# Substitutions in a nanobody designed against ribosomal protein eL33

A phenylalanine on a short helix gave this site its most distinctive feature: an aromatic ring for a binder to gather around. The target was eL33, a protein of the archaeal large ribosomal subunit, and the binder was a nanobody. Everything said here about structures and binding comes from computed predictions, not from measurements.

Target sequence: MEGIIKNYRRGRHTQNVRQAIIKVPNVKTKAQAFGLVGKKVRYTTSSGKIISGKIVDAHGDTGAVRAIFEKGLPGQAIGAKVEISE

Starting nanobody: QVQLVESGGGLVQPGGSLRLSCVASGFTDSDYVQNWFRQAPGKEREFVAGVNNALDVTYYADSVKGRFTVSRDDAKNTVYLQMNSLKPEDTGVYYCKRLWLRTLPTLWGQGTQVTVSS

Here is the predicted structure of the unmutated complex.
Amino acid sequence: MEGIIKNYRRGRHTQNVRQAIIKVPNVKTKAQAFGLVGKKVRYTTSSGKIISGKIVDAHGDTGAVRAIFEKGLPGQAIGAKVEISE
Amino acid sequence: QVQLVESGGGLVQPGGSLRLSCVASGFTDSDYVQNWFRQAPGKEREFVAGVNNALDVTYYADSVKGRFTVSRDDAKNTVYLQMNSLKPEDTGVYYCKRLWLRTLPTLWGQGTQVTVSS
Repeated sequence: MEGIIKNYRRGRHTQNVRQAIIKVPNVKTKAQAFGLVGKKVRYTTSSGKIISGKIVDAHGDTGAVRAIFEKGLPGQAIGAKVEISE
Repeated sequence: QVQLVESGGGLVQPGGSLRLSCVASGFTDSDYVQNWFRQAPGKEREFVAGVNNALDVTYYADSVKGRFTVSRDDAKNTVYLQMNSLKPEDTGVYYCKRLWLRTLPTLWGQGTQVTVSS
């Protein structure tokens, strides 16, 4: 399945661009979002490199999720698709 | 090496109760999310309920809300699913899945059968 990166998460006093909020089509409730926790996410850069991560939590009440990536995401990742798999 | 093993499934009449256990073997006190899923014959695996132990928050699918309760005993590294007021629609293989939040590995258990029929 696919999702869309909506935003980054940032820590206090430091930037941590490894965390992103992802909107997932057809996932509309927090319970549905929570069921996605533990799934892999893969962002493919314009050069074809893959940055991988995991869904770690639900975000909000409308089905978005929060993921942690192994590396920081580039600015172009906002609005881009990610692959979500088991 | 960490394993997840479900137990407590069985045959029960409608309206009955079962308590499932998911035991994680291994020595970890890390923060985790653990979810219960179920799969009925001919259907896809669906989310049932889960817990984030770091935030002490539980979640339930609408179809089980008010009937099922997730609890845990961290000293035993066990998460429970208390299933009350069981219906034939609750029939399926129940799986636990755990994500450790610091290092991000995930594991599935092998499943335990729950059958609700008269």

Numbering is sequential along each chain, with no antibody scheme applied.

In the starting model, the target's Phe34 was surrounded by the binder's Val33 and Asn35 (CDR1), Phe47 (framework), and Asn52 and Tyr59 (CDR2). CDR3 lay across the neighboring target residues Val37, Gly38, Lys54 and Val56, while the binder's Lys97 and Trp108 met the target's Glu86.

Every substitution below was made in the binder. Each mutant was compared with the baseline, the best design up to that point, beginning with the starting nanobody.

## Leu99 to Val

Leu99, in CDR3, packed against the target's Val37, Gly38 and Val56. The valine mutant was predicted to bind much more weakly, and no reliable pose emerged. Valine is one carbon shorter and may have fallen short of this nonpolar patch.

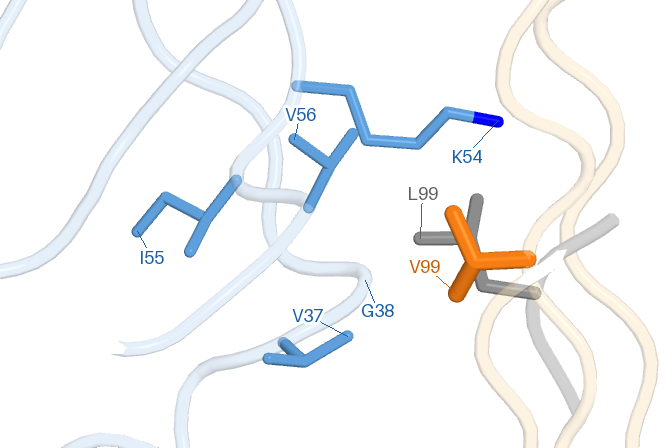
Leu99 to Val near the target's Val37, Gly38 and Val56, with the old side chain in gray, the new one in orange and target residues in blue. In every panel, a dashed line is a polar contact in that particular model; the description keeps to bonds found in a majority of the models.

## Tyr59 to Trp

Tyr59, in CDR2, rested on Lys30 and Phe34 of the target helix. The calculation disfavored tryptophan here and could not place the mutant with confidence. Both side chains are aromatic, but the larger indole perhaps fitted less well against the helix.

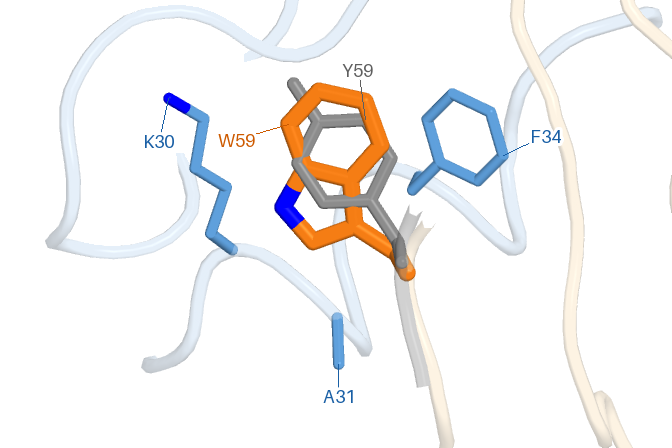
Tyr59 to Trp beside the target's Lys30, Ala31 and Phe34.

## Leu99 to Ile

Isoleucine offered the same volume as the leucine lying on the target's Val37, Gly38 and Val56, but branched closer to the backbone. It was strongly disfavored by the calculation, and the pose became uncertain. In this baseline, matching size and hydrophobicity was apparently not enough.

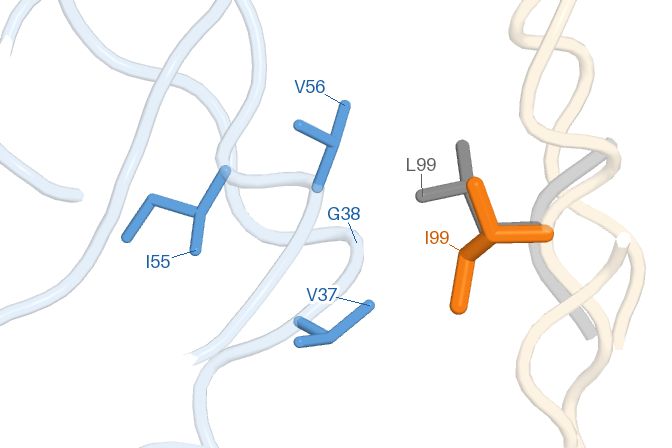
Leu99 to Ile near the target's Val37, Gly38 and Val56.

## Leu101 to Phe

Further along CDR3, Leu101 leaned on the target's Val56. Predicted binding was much weaker with phenylalanine, and no dependable complex was found. A rigid ring may have suited this small contact, or the loop itself, less well than leucine did.

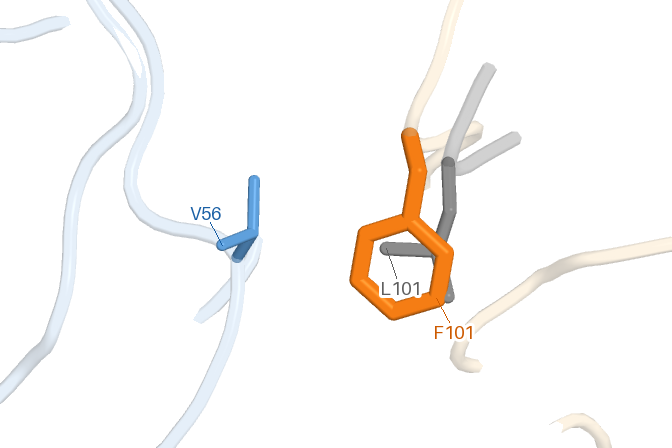
Leu101 to Phe beside the target's Val56, with the mutant laid onto the baseline's pose.

## Leu104 to Ile

Leu104 of CDR3 used its backbone to hydrogen-bond with the target's Lys54. The isoleucine mutant was heavily disfavored and had no well-defined pose. A side-chain change leaves the bonding atoms in place, but branching near the backbone could have shifted the loop that presented them.

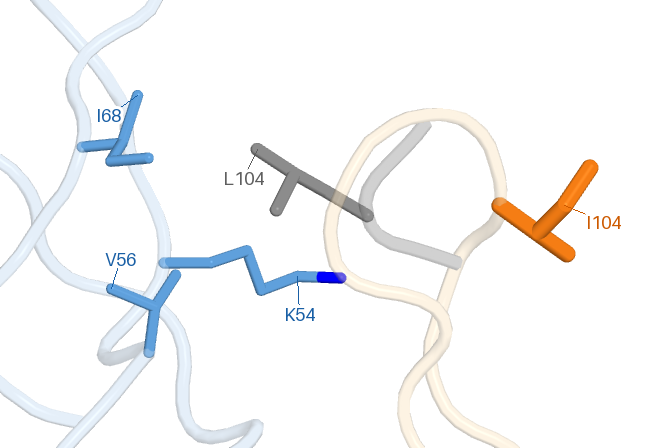
Leu104 to Ile near the target's Lys54, Val56 and Ile68, overlaid on the baseline's pose.

## Asp31 to Tyr

Asp31, in CDR1, had no lasting contact with the target. With tyrosine there, the nanobody was predicted to bind much more tightly, and this mutant became the baseline.

Tyr31 made no consistent contact either, although the binder's Leu104 now packed on the target's Ile68. An indirect effect on the loops is possible, but the contacts do not explain so large a gain.

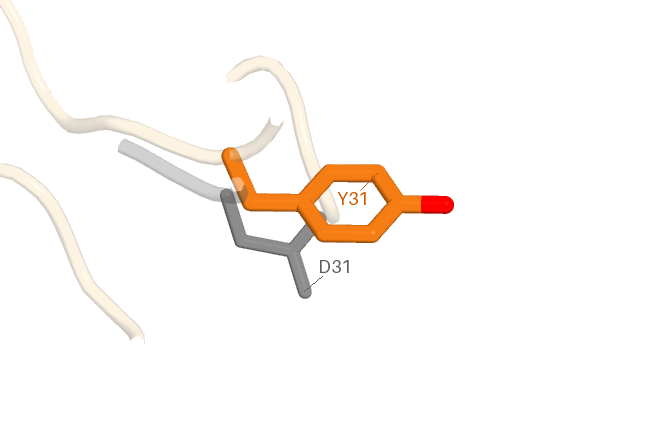
Asp31 to Tyr, with no target residue close enough to be drawn.

## Asn52 to His

Asn52, in CDR2, packed against the target's Phe34. Histidine was disfavored by the calculation and was not kept. It still touched Phe34, but the binder's Leu104 lost its contact with the target's Ile68. The larger side chain may have nudged the nanobody enough to loosen CDR3 in this baseline.

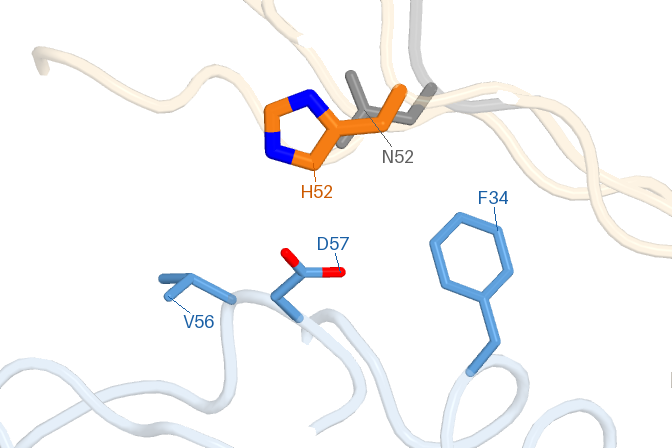
Asn52 to His near the target's Phe34, Val56 and Asp57.

## Gly50 to Arg and Leu101 to Ile

Gly50 of CDR2 only grazed the target's Phe34, and Leu101 by now only brushed the target's Val56. The double mutant was predicted to bind far more weakly and could not be placed reliably. Arginine might have crowded Phe34, or isoleucine might have disturbed CDR3; this mutant could not separate the two.

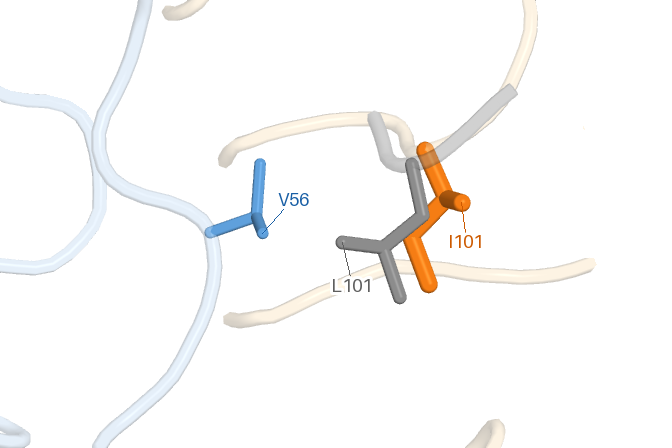
Leu101 to Ile beside the target's Val56, with the mutant superimposed on the baseline's pose.

## Gln34 to Thr

The binder's Gln34, in CDR1, sat between two interface residues without steadily touching the target itself. Threonine left predicted binding essentially unchanged and was not adopted. It too stayed clear of the target, as expected if this side chain pointed away from the interface.

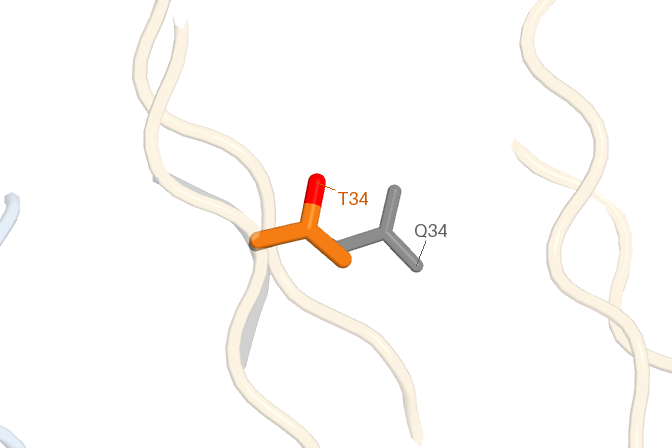
The binder's Gln34 to Thr, with no target residue within drawing range.

## Asn52 to His and Thr106 to Val

Asn52 lay against the target's Phe34. Thr106, in CDR3, packed on the target's Gly38 and hydrogen-bonded to both that residue's backbone and the target's Lys54. The calculation favored the pair of substitutions, and both entered the baseline.

His52 kept the Phe34 contact, while Val106 gave up the hydrogen bonds and packed on Gly38 and Lys54. Elsewhere, the binder's Tyr59 gained the target's Ala31, and its Leu99 lost Gly38.

Histidine alone had been disfavored on the same baseline, so valine probably supplied the gain, by itself or in cooperation with histidine. Valine has threonine's shape without the hydroxyl, which may suit a glycine surface and the hydrocarbon stem of a lysine.

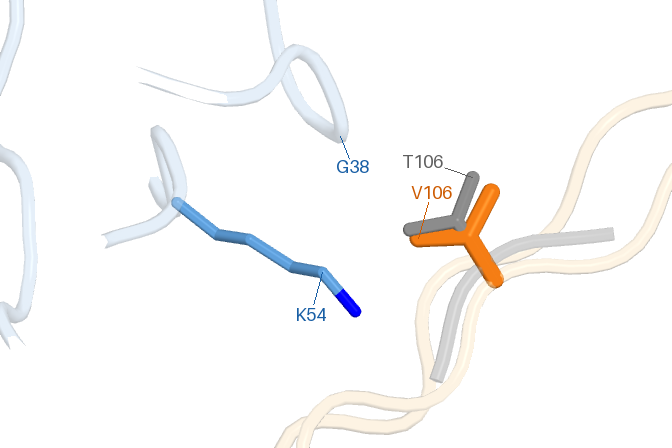
Thr106 to Val beside the target's Gly38 and Lys54.

## Leu99 to Phe

Leu99 now rested on the target's Val37 and Val56. Phenylalanine brought a steep drop in predicted binding and left the pose unresolved. The ring was plausibly too bulky for the space by these valines.

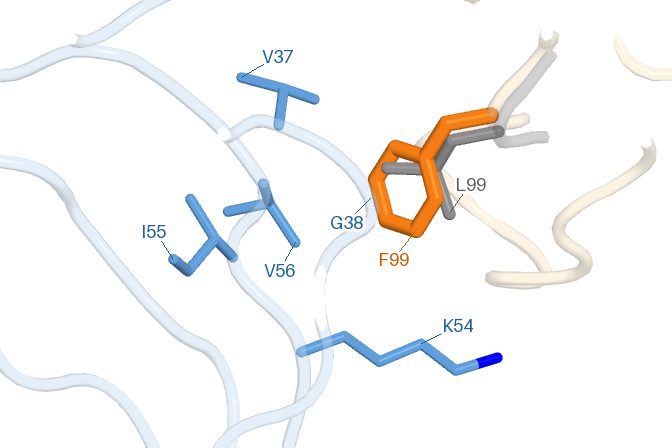
Leu99 to Phe near the target's Val37, Gly38 and Val56.

## Leu101 to Lys

This substitution put a charge on a position that lightly touched the target's Val56. The mutant was strongly disfavored, with no trustworthy pose. Lysine is a poor partner for valine, but so faint a contact hardly explains the loss. As phenylalanine had also fared badly, leucine may have helped to shape CDR3.

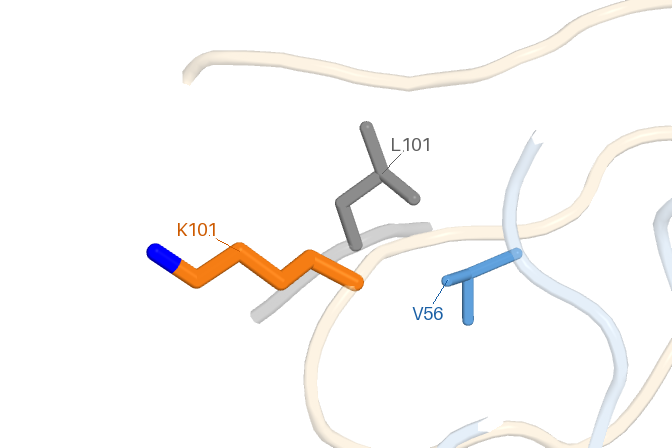
Leu101 to Lys beside the target's Val56, laid onto the baseline's pose.

## Gly50 to Ile and Val51 to Met

Both of these CDR2 residues lay just at the edge of contact with the target's Phe34. Changing them together was predicted to weaken binding greatly.

Ile50 packed on the target's Phe34 and Val37, while Met51 made no steady contact. The binder's Phe37, Leu99 and Leu101 picked up the target's Gly35, Lys54 and Val56, respectively, but its Val33, Asn35 and His52 all stopped packing on Phe34. Isoleucine may have wedged the ring away from its partners, though a role for methionine cannot be excluded.

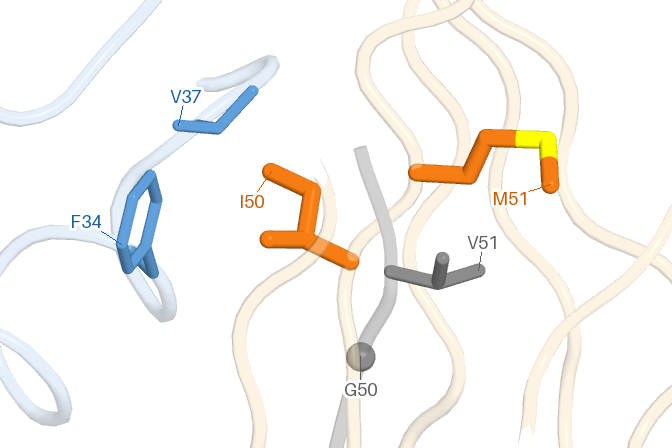
Gly50 to Ile and Val51 to Met near the target's Phe34 and Val37.

## Asn35 to Ser and Lys97 to Arg

Asn35 of CDR1 packed on the target's Phe34 and hydrogen-bonded to its backbone. Lys97 of CDR3 lay on the target's Gly38 and formed a salt bridge with its Glu86. The calculation strongly disfavored this mutant and settled on no clear pose. Serine may have been too short for the hydrogen bond, or arginine too large for the salt bridge's geometry; neither was tested alone.

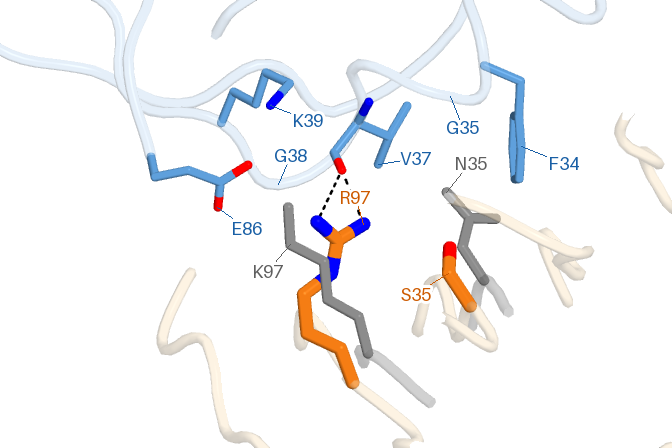
Asn35 to Ser and Lys97 to Arg near the target's Phe34, Gly38 and Glu86.

## Val106 to Asp

Val106 packed on the target's Gly38 and Lys54, so an aspartate would sit near a positive charge. The mutant was predicted to bind much more weakly, and its placement was uncertain. Stripping water from a carboxylate probably cost more than Lys54 could repay, and the target's nearby Glu86 may have repelled it.

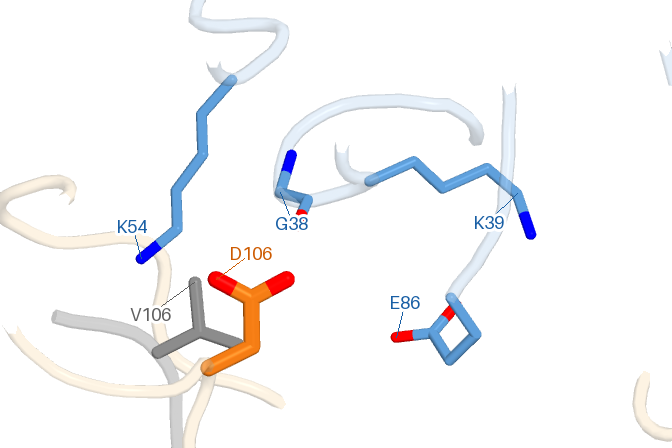
Val106 to Asp among the target's Gly38, Lys39, Lys54 and Glu86, overlaid on the baseline's pose.

## Leu99 to Ile, with Tyr31, His52 and Val106 present

Isoleucine again replaced Leu99, which in this baseline touched the target's Val37 and Val56. The calculation rated the two about equally, and leucine stayed.

Ile99 packed on the target's Gly38 and Lys54 instead, while the binder's Leu101 settled onto the target's Val56. The same substitution had been very costly in the starting design, so the intervening changes seem to have let the interface absorb a shift in packing.

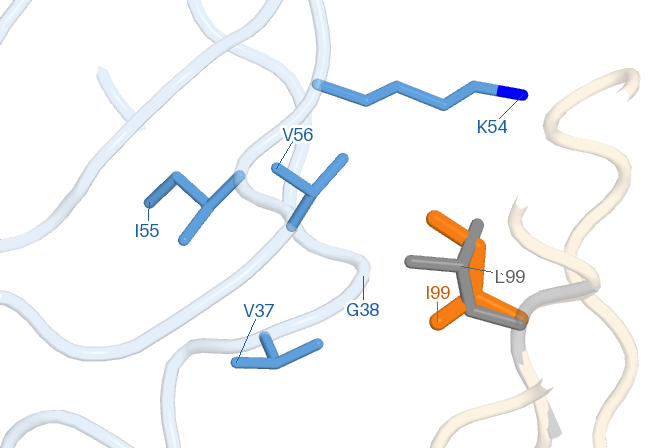
Leu99 to Ile near the target's Val37, Gly38, Lys54 and Val56.

## Gly50 to Arg

Here arginine was introduced alone at Gly50, which just skimmed the target's Phe34. Predicted binding was far weaker, and no credible pose was obtained. Arginine could therefore have accounted for the earlier loss seen alongside Ile101. Together with the Ile50 mutant, this suggested that glycine left room that Phe34 needed.

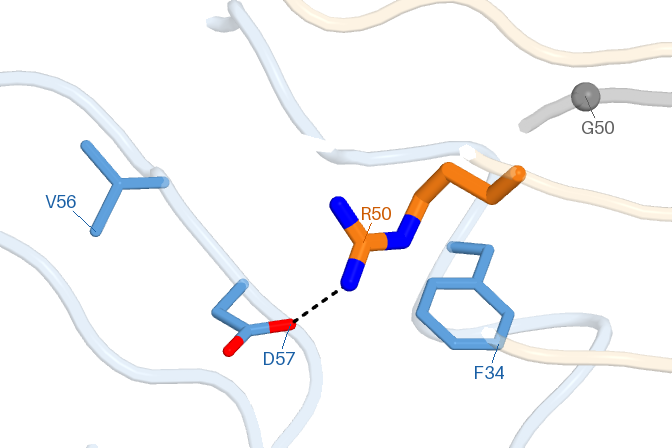
Gly50 to Arg near the target's Phe34, Val56 and Asp57.

## Asn35 to Ile and Tyr59 to Phe

Asn35 packed on the target's Phe34 and bonded to its backbone, while Tyr59 covered the target's Lys30, Ala31 and Phe34. This combination was heavily disfavored and could not be confidently positioned. Isoleucine cannot make asparagine's side-chain hydrogen bond, which is a plausible cause, but the loss of tyrosine's hydroxyl may also have mattered.

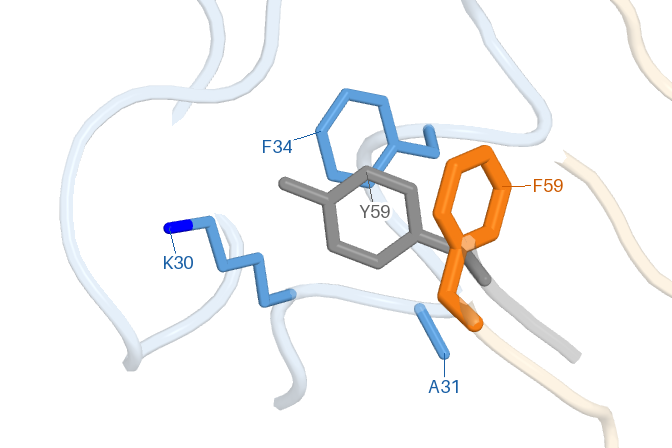
Tyr59 to Phe beside the target's Lys30, Ala31 and Phe34.

## Leu55 to Lys

Leu55, in CDR2, made only glancing contact with the target's Asp57. The lysine mutant was predicted to bind more tightly and became the baseline. Lys55 formed a salt bridge with Asp57. The likely benefit came from replacing a nonpolar neighbor of the acid with a flexible, oppositely charged one.

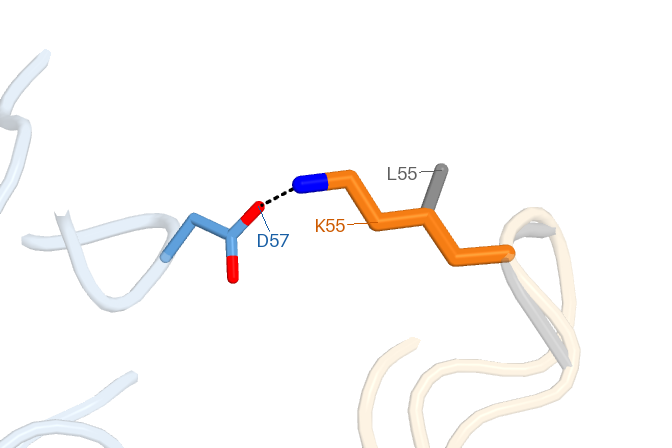
Leu55 to Lys beside the target's Asp57.

## The resulting design

The best design carried Asp31 to Tyr, Asn52 to His, Leu55 to Lys and Thr106 to Val. It was predicted to bind much more tightly than the starting nanobody, and its interface was modelled with confidence.

Final nanobody: QVQLVESGGGLVQPGGSLRLSCVASGFTDSYYVQNWFRQAPGKEREFVAGVHNAKDVTYYADSVKGRFTVSRDDAKNTVYLQMNSLKPEDTGVYYCKRLWLRTLPVLWGQGTQVTVSS

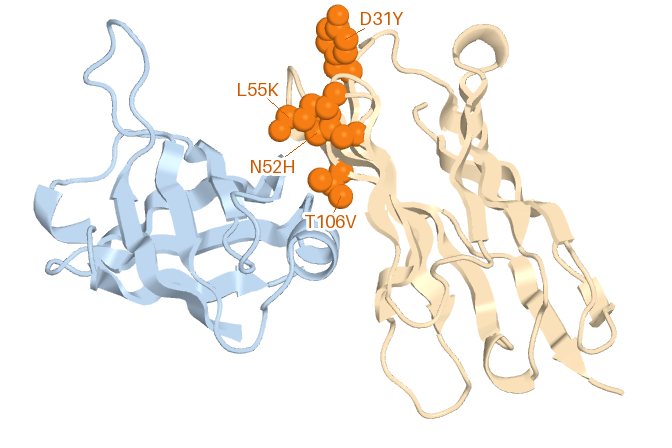
The final complex, with the target in pale blue, the binder in pale orange and the side chains that differ from the start as orange spheres.

## What this target wants from a binder

The predictions favored a close enclosure of the target's Phe34 by the binder's Val33, Asn35, Phe47, His52 and Tyr59, with Asn35 bonding to the target backbone and Gly50 leaving room. Histidine at position 52 was favored only alongside Val106.

Over the target's Val37, Gly38, Lys54, Val56 and Ile68, they favored medium-sized aliphatic side chains in CDR3: Leu99, Leu104 and Val106, with Leu104 also making a backbone hydrogen bond. Leu101 was best left alone despite its light contact.

The target's acids were best met by lysines, Lys55 at Asp57 and Lys97 at Glu86, with the binder's Trp108 also bonding to Glu86. Away from the interface, tyrosine was strongly preferred to aspartate at binder position 31, for reasons the contacts did not reveal.

The calculations argued against bulk at binder position 50, tryptophan at 59, valine or phenylalanine at 99, phenylalanine or lysine at 101, isoleucine at 104 and aspartate at 106. Isoleucine at 99 was tolerated only in a later baseline, so each of these preferences is best read in the context of the design that produced it.